Scientist: Which surface of YqfC, a sporulation protein from Bacillota, does this nanobody cover? The target sequence is MVGEKEGKRWQQVAADFFELPREIILDLPRLTLIGKMQCLLENHRGVIEYTSERVRIAVNDGEIVIRGESLVIRCLASEEISIDGTICSIHYEG
The starting nanobody is QVQLQESGGGLVQAGGSLRLSCAVSGITSIIDSYYWYRQAPGKQRELVAIINRGGNPVYADSAKGRFTISRDNTKNTVYLQMDNLKPEDTAVYYCNALRRGRRYWGQGTQVTVSS

Modelled complex:
């Protein structure tokens, strides 16, 4: 059973329901953009660099680089972080 | 059970210093990374500082030059030395420990900075 229709959790629900390799699914970063104002990031391996213009985040096989203005890292009540501000670009480097 | 216990908060005048501690019990292995977050009334919890397994720190801009994160692996404890405190640093400070892909939270310690 797929949990959320177009939601950010369907891959995790699909992995549980269809018995997909959890190590692969749990190792992958997942990004959710809400406009240009917020990026929700799950399954990251740590923040490498954090300024108001650039956030660099380690992931399984590379880095995610978020560039923007007035960037702030916040924690929602879940296991995810959010990068809030004006987001100009996101690059997956690795 | 894994438990995180913050301590060291309190009331301090602007310009003063506090040292926060967070001890992890219920685990005998080394914690991968420690995070300090803070939450002011009516605001979301925001990141303050990180220290990874190798001892390398990362700081929010608001903390750079004033706060120092450190860890003692023999005690499974993380510290946050906060110097030159300002009223805008008033918040509940939470520690968070990452181990083997799992995150554990403390209950928080109040820091209040009066002008």
């Amino acid at each position: 059973m797929v949990g959320e229709k177009e939601g950010k959790r369907w891959q995790q629900v699909a992995a549980d329901f269809f018995e997909l390799p959890r190590e692969i699914i749990l190792d992958l970063p997942r990004l959710t953009l809400i406009g240009k104002m917020q990026c929700l990031l799950e399954n990251h391996r740590g923040v490498i660099e954090y300024t108001s213009e650039r956030v660099r985040i380690a992931v399984n096989d590379g880095e995610i680089v978020i560039r923007g203005e007035s960037l702030v890292i916040r924690c929602l009540a879940s296991e995810e972080i959010s990068i809030d501000g004006t987001i100009c670009s996101i690059h997956y480097e690795g | 059970q894994v438990q995180l216990q913050e301590s060291g908060g309190g009331l301090v005048q602007a310009g003063g210093s506090l040292r926060l501690s967070c001890a992890v019990s219920g685990i005998t292995s080394i914690i991968d990374s420690y995070y300090w977050y803070r939450q002011a009334p009516g605001k979301q919890r925001e990141l303050v500082a990180i220290i990874n397994r190798g001892g390398n720190p990362v700081y929010a801009d608001s903390a750079k030059g004033r706060f120092t994160i450190s860890r003692d692996n023999t005690k499974n404890t993380v510290y946050l030395q906060m110097d030159n405190l300002k009223p805008e640093d008033t918040a509940v400070y939470y520690c968070n420990a990452l181990r083997r892909g799992r995150r554990y939270w403390g209950q928080g310690t109040q820091v209040t900075v009066s002008s």

Colleague: Mostly a sheet edge and the loops beside it. On the target, N43 to T51 and V72 to E79 form the bulk of the site, with I81 and D84 close by and D27 contributed by a helix. It is a mixed surface: V47, I48, I73 and L76 are greasy, Y50 is aromatic, R45 and R74 are positive, and D27, E49 and E79 are negative. Structures and outcomes here are all computed; no experiment stands behind them. The starting nanobody has no trustworthy modelled placement, so its contacts can't be named yet.

Scientist: Take Y35 in the binder's CDR1 first. What does Y35Q do, trading an aromatic ring for a polar amide?

Colleague: It ranks lower than the parent, which is still the starting nanobody. Neither version has a reliable placement, so the contacts can't explain the drop. All that is certain is that the ring is gone. The parent stays.

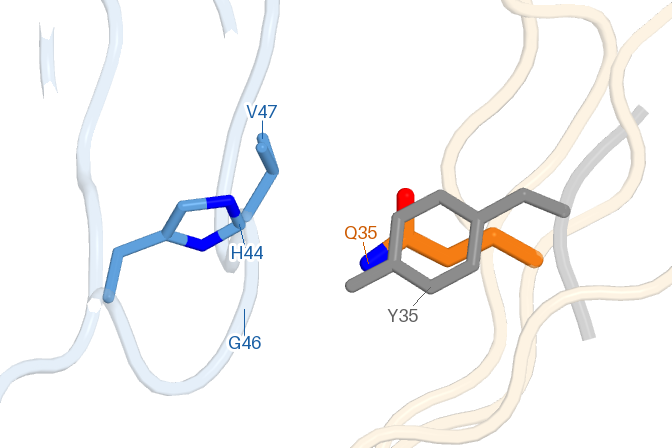
Close-up of Y35Q, with the old side chain in gray, the new one in orange and target residues H44, G46 and V47 in blue. Only one of the repeated predictions is pictured each time, with dashes for its possible hydrogen bonds; a bond that most other predictions lack is treated as absent in the text.

Scientist: Now CDR3. R103E reverses a charge, positive to negative. How does it fare?

Colleague: Computed binding goes down, so the swap is dropped. The target carries both charges in this region, and without a dependable placement we can't tell which of them residue 103 would meet.

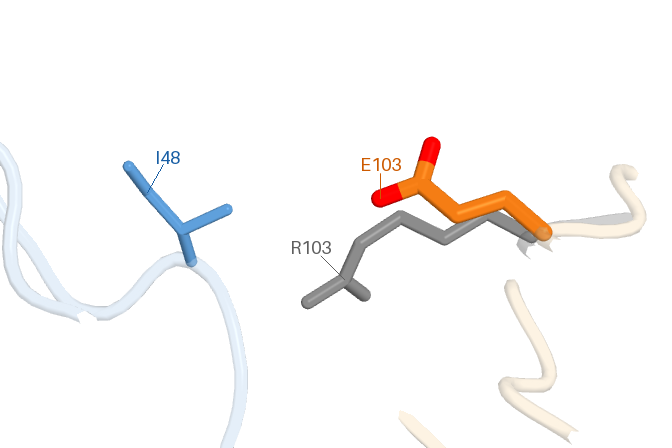
Close-up of R103E, with target residue I48 drawn.

Scientist: In CDR2, V58W+Y59E puts a large aromatic at one position and an acid at the next. Where does that design land?

Colleague: Below the parent, which carries on unchanged. The two swaps arrive together, so neither can be blamed alone, and no contacts are resolved well enough to offer a reason.

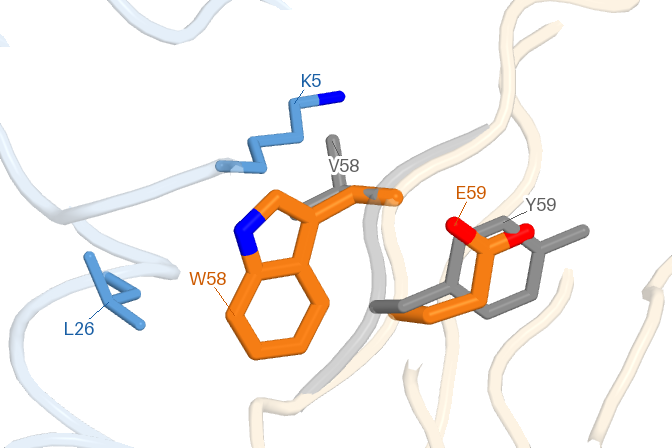
Close-up of V58W+Y59E, with target residues K5 and L26 drawn.

Scientist: What about V58R+R103Q, which adds a positive charge in CDR2 and removes one from CDR3?

Colleague: This design is predicted to bind more weakly than the parent and isn't kept. Again the model settles on no clear placement before or after, so the cause stays open.

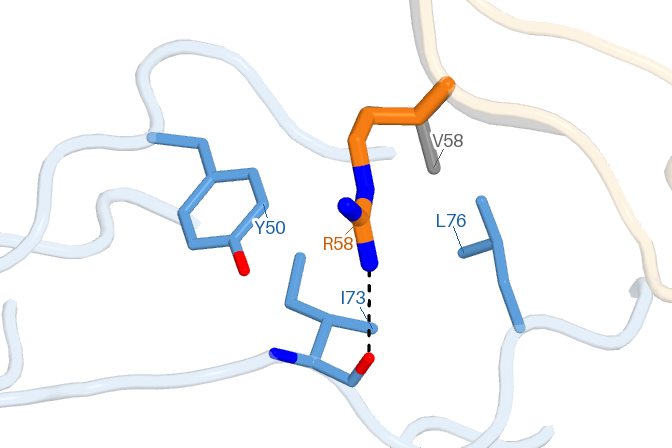
Close-up of V58R, with target residues Y50, I73 and L76 drawn.

Scientist: And Y59W+R103S, a bigger aromatic in CDR2 with a small polar residue in CDR3?

Colleague: It scores below the parent, so nothing changes hands. S103 is much shorter than R103 and uncharged, but whether that matters, or W59 does, can't be read from these models.

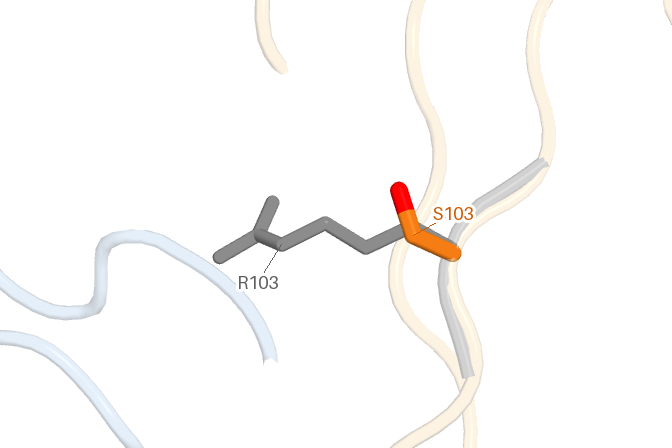
Close-up of R103S, with no target residue close enough to be drawn.

Scientist: V58I+R103Q is gentler in CDR2, since I is only slightly larger than V. Does it do any better than the parent?

Colleague: No, it ranks lower, and the starting nanobody remains the parent. Q103 has now been tried beside both R58 and I58, and neither pair helps. The contacts are too uncertain to say why.

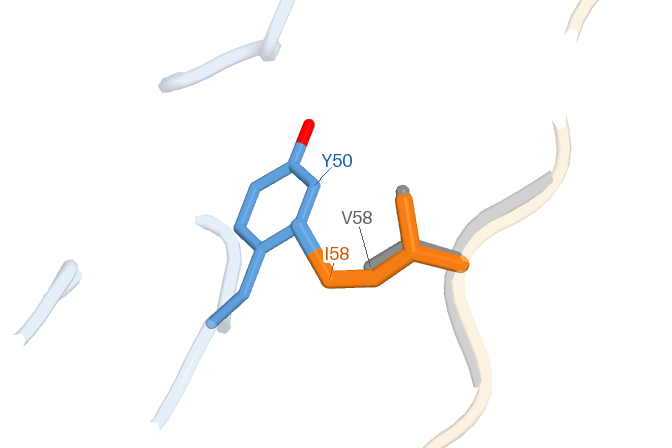
Close-up of V58I, with target residue Y50 drawn.

Scientist: Next, G101L+R103Q, both in CDR3. G101 has no side chain, and L101 brings a greasy one.

Colleague: This design scores above the parent and replaces it. It also has contacts to describe: L101 rests against the target's D27 and R45, and Q103 hydrogen-bonds to H44. L101 probably adds buried surface that glycine can't offer. Still, the swaps come as a pair, so the gain belongs to both.

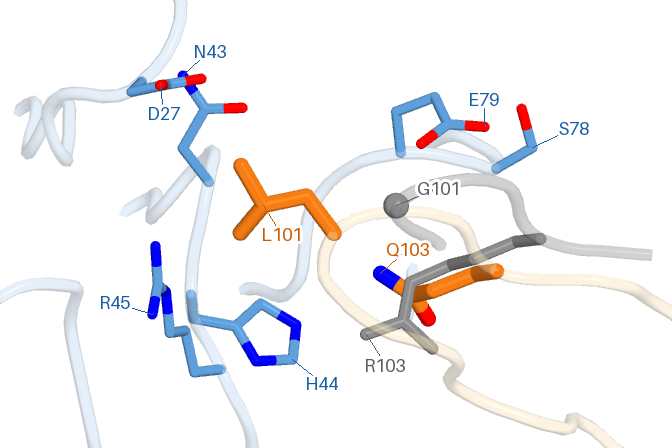
Close-up of G101L+R103Q, with target residues D27, N43, H44, R45, S78 and E79 drawn.

Scientist: With L101 and Q103 in place, the next swap is L98Q, at the start of CDR3. Greasy becomes polar. What happens?

Colleague: Computed binding goes up by a large margin, and this becomes the parent. L98 lies against the target's R45, while the side chain of Q98 hydrogen-bonds to the backbone of H44. This is a single swap, so the credit is its own. A likely reason is that an amide can satisfy a polar backbone group and leucine can't.

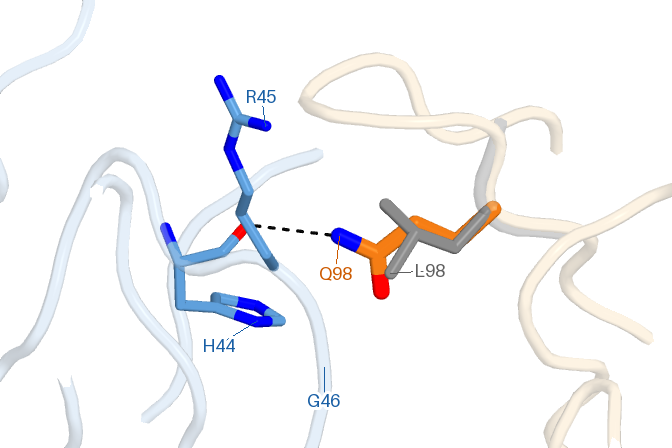
Close-up of L98Q, with target residues H44, R45 and G46 drawn.

Scientist: I50S+R100E touches CDR2 and CDR3 together. In the parent, I50 sits against the target's V47, and R100 lies near the target's R45, positive beside positive. Does an acid at 100 help?

Colleague: The pair is predicted to be strongly harmful, and the parent stays. S50 no longer holds V47, and E100 finds no lasting partner despite its opposite charge to R45. The nanobody also moves: Y35 loses its grip on V47, and W105 loses a hydrogen bond to the backbone of S78. Trading a greasy side chain for a small polar one at 50 may contribute, but the pair hides each share.

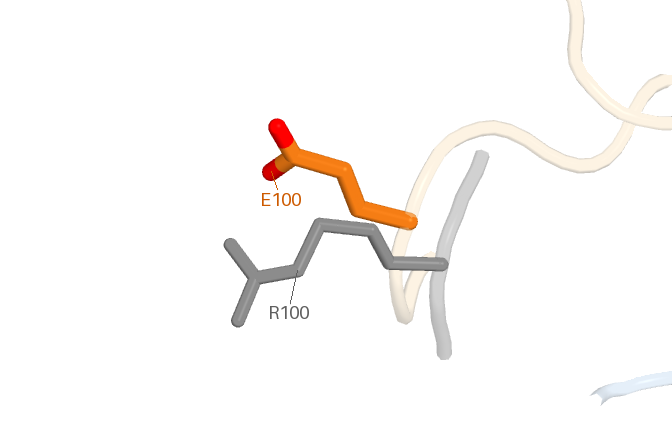
Close-up of R100E, with no target residue close enough to be drawn.

Scientist: Then R100H+Q103R, two swaps in CDR3. How does that compare?

Colleague: Far below the parent, so it goes no further. In the parent, the side chain of Q103 bonds to H44, its backbone bonds to E79, and the residue also lies against E79. With R103 and H100 the model gives no reliable placement. An arginine might be expected to like the acidic E79, yet that isn't enough here, and the contacts don't show why.

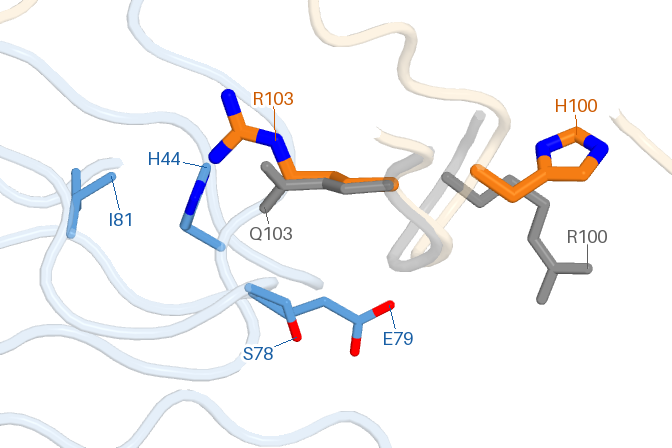
Close-up of R100H+Q103R, with target residues H44, S78, E79 and I81 drawn.

Scientist: S33N is a lone swap in CDR1, one small polar residue for a slightly larger one. S33 has no lasting contact in the parent. Is there room to gain?

Colleague: It ranks much lower, even though new contacts appear. N33 hydrogen-bonds to the backbone of the target's R45, Q44 reaches R74, and V58 meets E49. But Y35 loses both its hydrogen bond to the backbone of V47 and its packing there. The inference is that Y35's contacts are worth more than those gained. S33 stays.

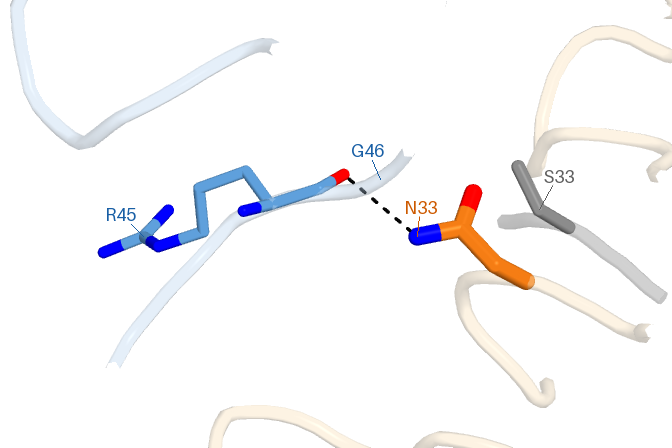
Close-up of S33N, with target residues R45 and G46 drawn.

Scientist: Back to CDR2 with I50W+Y59H. I50 lies on V47, and Y59 only grazes the target's Y50. What does a much larger ring at 50 do?

Colleague: The design is predicted to bind far more weakly, and the parent is kept. No trustworthy placement survives. W50 may simply be too big for the space beside V47, though H59 changes at the same time and could share the blame.

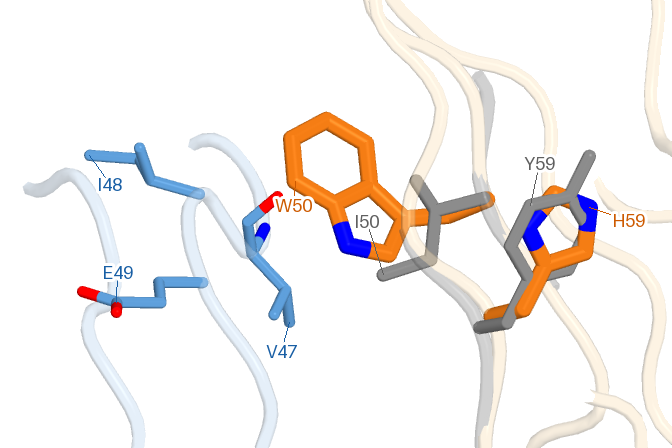
Close-up of I50W+Y59H, with target residues V47, I48 and E49 drawn.

Scientist: Y35L+Y59Q keeps position 35 greasy but drops its ring and hydroxyl. Is greasiness enough there?

Colleague: Apparently not: this one falls far below the parent, which stands. L35 keeps only a glancing touch on V47 and can't make the side-chain hydrogen bond Y35 makes to its backbone. The nanobody settles differently. L47 gains contact with the target's L76, but the binder's R45 loses its backbone pairing with C75, Q98 loses the backbone of H44, and L101 leaves D27. Y59Q is along for the ride, so some doubt remains.

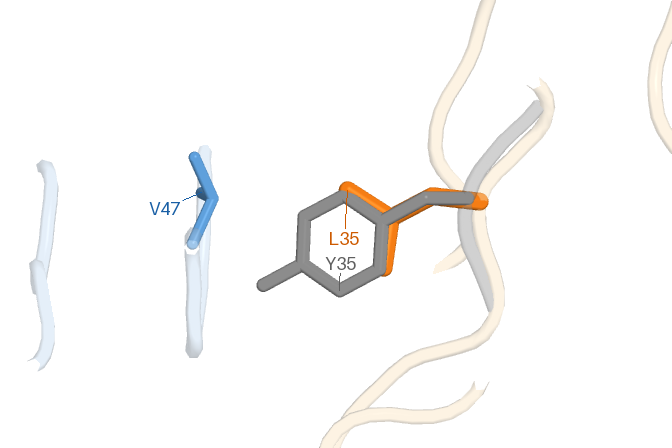
Close-up of Y35L, with target residue V47 drawn.

Scientist: Y35D+L101I places an acid at 35 and a differently branched greasy residue at 101, where L101 touches D27, N43 and the target's R45. The result?

Colleague: Strongly harmful by prediction, and not carried forward. The model loses its placement altogether. A charged D35 is probably a poor match for greasy V47, but I101 changes too, so the loss can't be divided.

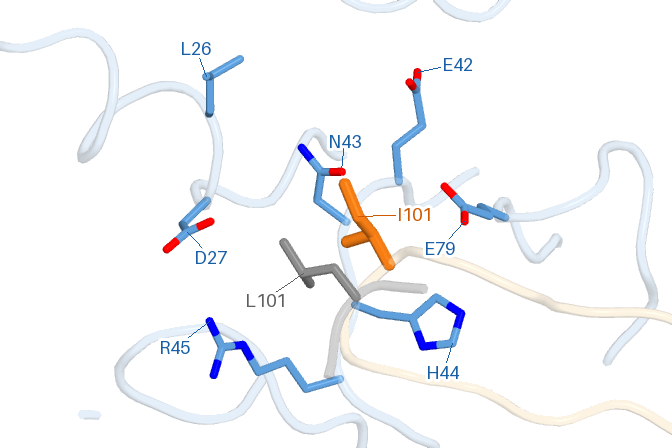
Close-up of Y35D+L101I, with target residues L26, D27, E42, N43, H44, R45 and E79 drawn.

Scientist: Q98L+L101R returns position 98 to leucine and makes 101 positive. What do the predictions say?

Colleague: Computed binding drops sharply, and the parent holds. L98 gives up the side-chain hydrogen bond to H44's backbone. R101 would sit where L101 meets both D27 and the target's R45, so any attraction to the first may be offset by repulsion from the second. With no dependable placement, that remains a guess.

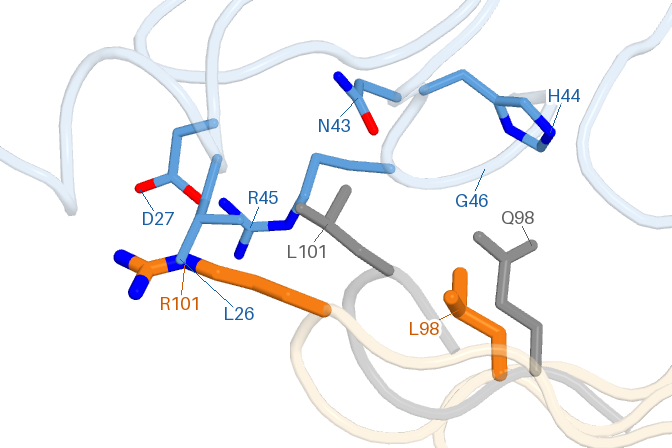
Close-up of Q98L+L101R, with target residues L26, D27, N43, H44, R45 and G46 drawn.

Scientist: Q98D+Q103D turns two neutral amides in CDR3 into shorter acids. Does the added charge suit this site?

Colleague: It scores far below the parent, so both glutamines stay. Q103 lies against E79, and an acid there would probably be repelled. D98 may also be a poor stand-in for Q98, but the two swaps aren't separated and the placement is lost.

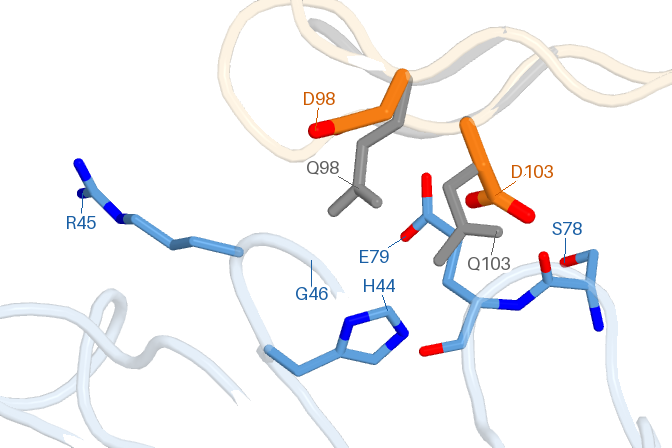
Close-up of Q98D+Q103D, with target residues H44, R45, G46, S78 and E79 drawn.

Scientist: I50V+R100S trims one greasy side chain slightly and replaces a long positive one with a small polar one. How does it rank?

Colleague: Higher than the parent, and it takes over that role. V50 still rests on V47, S100 hydrogen-bonds to the target's R45, and V58 now meets E49. Replacing a clash of positive charges with a hydrogen bond is a plausible reason. Losing the charge alone can't be the whole story, since E100 and H100 both sit in designs that fail to improve. The gain is shared by the pair.

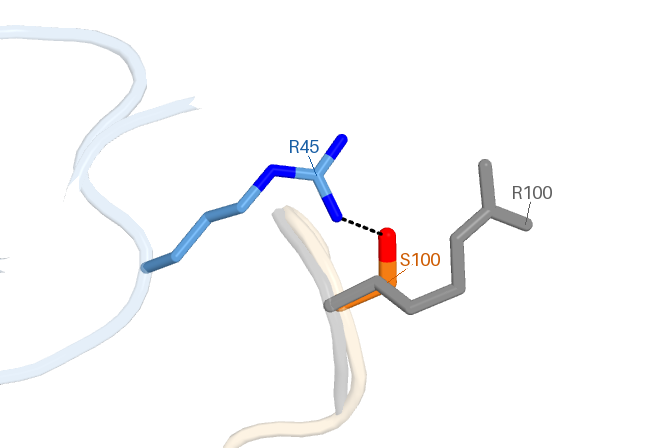
Close-up of R100S, with target residue R45 drawn.

Scientist: From this parent, V58M+Q103Y offers a longer greasy residue in CDR2 and an aromatic in CDR3. V58 currently touches E49 and Y50.

Colleague: It is predicted to bind far more weakly, and the parent is unchanged. Q103 bonds to H44 and lies against E79; Y103 is larger and has no amide, so it may not replace those contacts. M58 could matter as well. No reliable placement is left to decide between them.

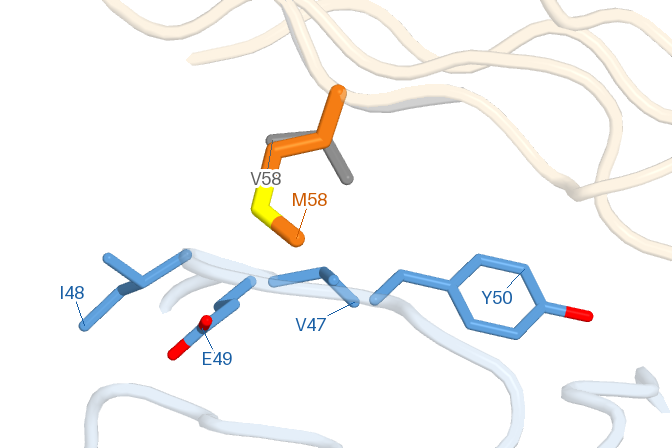
Close-up of V58M+Q103Y, with target residues V47, I48, E49 and Y50 drawn.

Scientist: Which design finishes on top, then?

Colleague: The one with I50V+R100S, built on L98Q and G101L+R103Q. It ranks far above the starting nanobody, and its modelled interface is confident. Its sequence is QVQLQESGGGLVQAGGSLRLSCAVSGITSIIDSYYWYRQAPGKQRELVAVINRGGNPVYADSAKGRFTISRDNTKNTVYLQMDNLKPEDTAVYYCNAQRSLRQYWGQGTQVTVSS

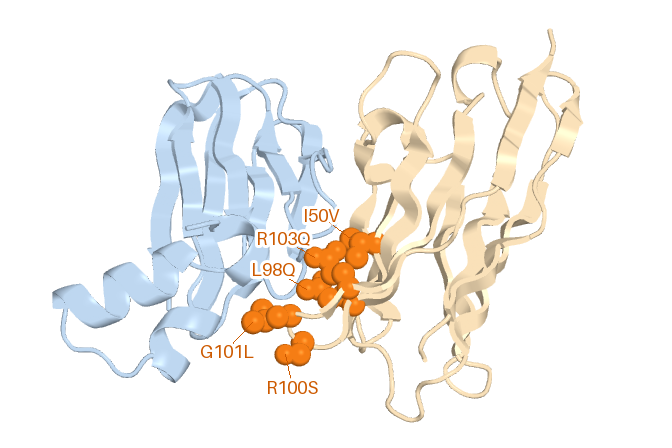
The whole final complex, with the target in pale blue, the binder in pale orange and the side chains that differ from the start as orange spheres.

Scientist: What does this target want from a binder?

Colleague: The predictions favor a polar CDR3 with one greasy anchor. Q98 has the clearest support, because L98Q wins alone: a neutral amide reaches the backbone of H44. Q103 suits H44 and E79, but Q103 also appears in losing pairs, so it isn't sufficient by itself. L101 fills the space by D27, N43 and the target's R45; I and R there appear only in losing pairs. At 100, a small polar S beside the target's R45 looks better than R, with the credit shared with V50.

Scientist: And outside CDR3?

Colleague: Y35 should stay an aromatic that can also hydrogen-bond, since Q, L and D all come with losses. S33 should stay small, as N33 alone ranks much lower. Position 50 favors a modest greasy residue, V or I, against V47; S and W both sit in losing pairs. V58 is best left alone, though W, R, I and M were never tested there singly. Y59 touches little, and its swaps are never isolated either. The framework helps too: L47 meets Y50 and I73, the binder's R45 pairs through its backbone with C75, and W105 holds C75 and S78.

Scientist: What should a designer avoid?

Colleague: By these predictions, a positive charge facing the target's R45, an acid beside E79, a bulky ring against V47, and any swap that costs Y35 its hold on V47. A new hydrogen bond is no bargain if it displaces that anchor.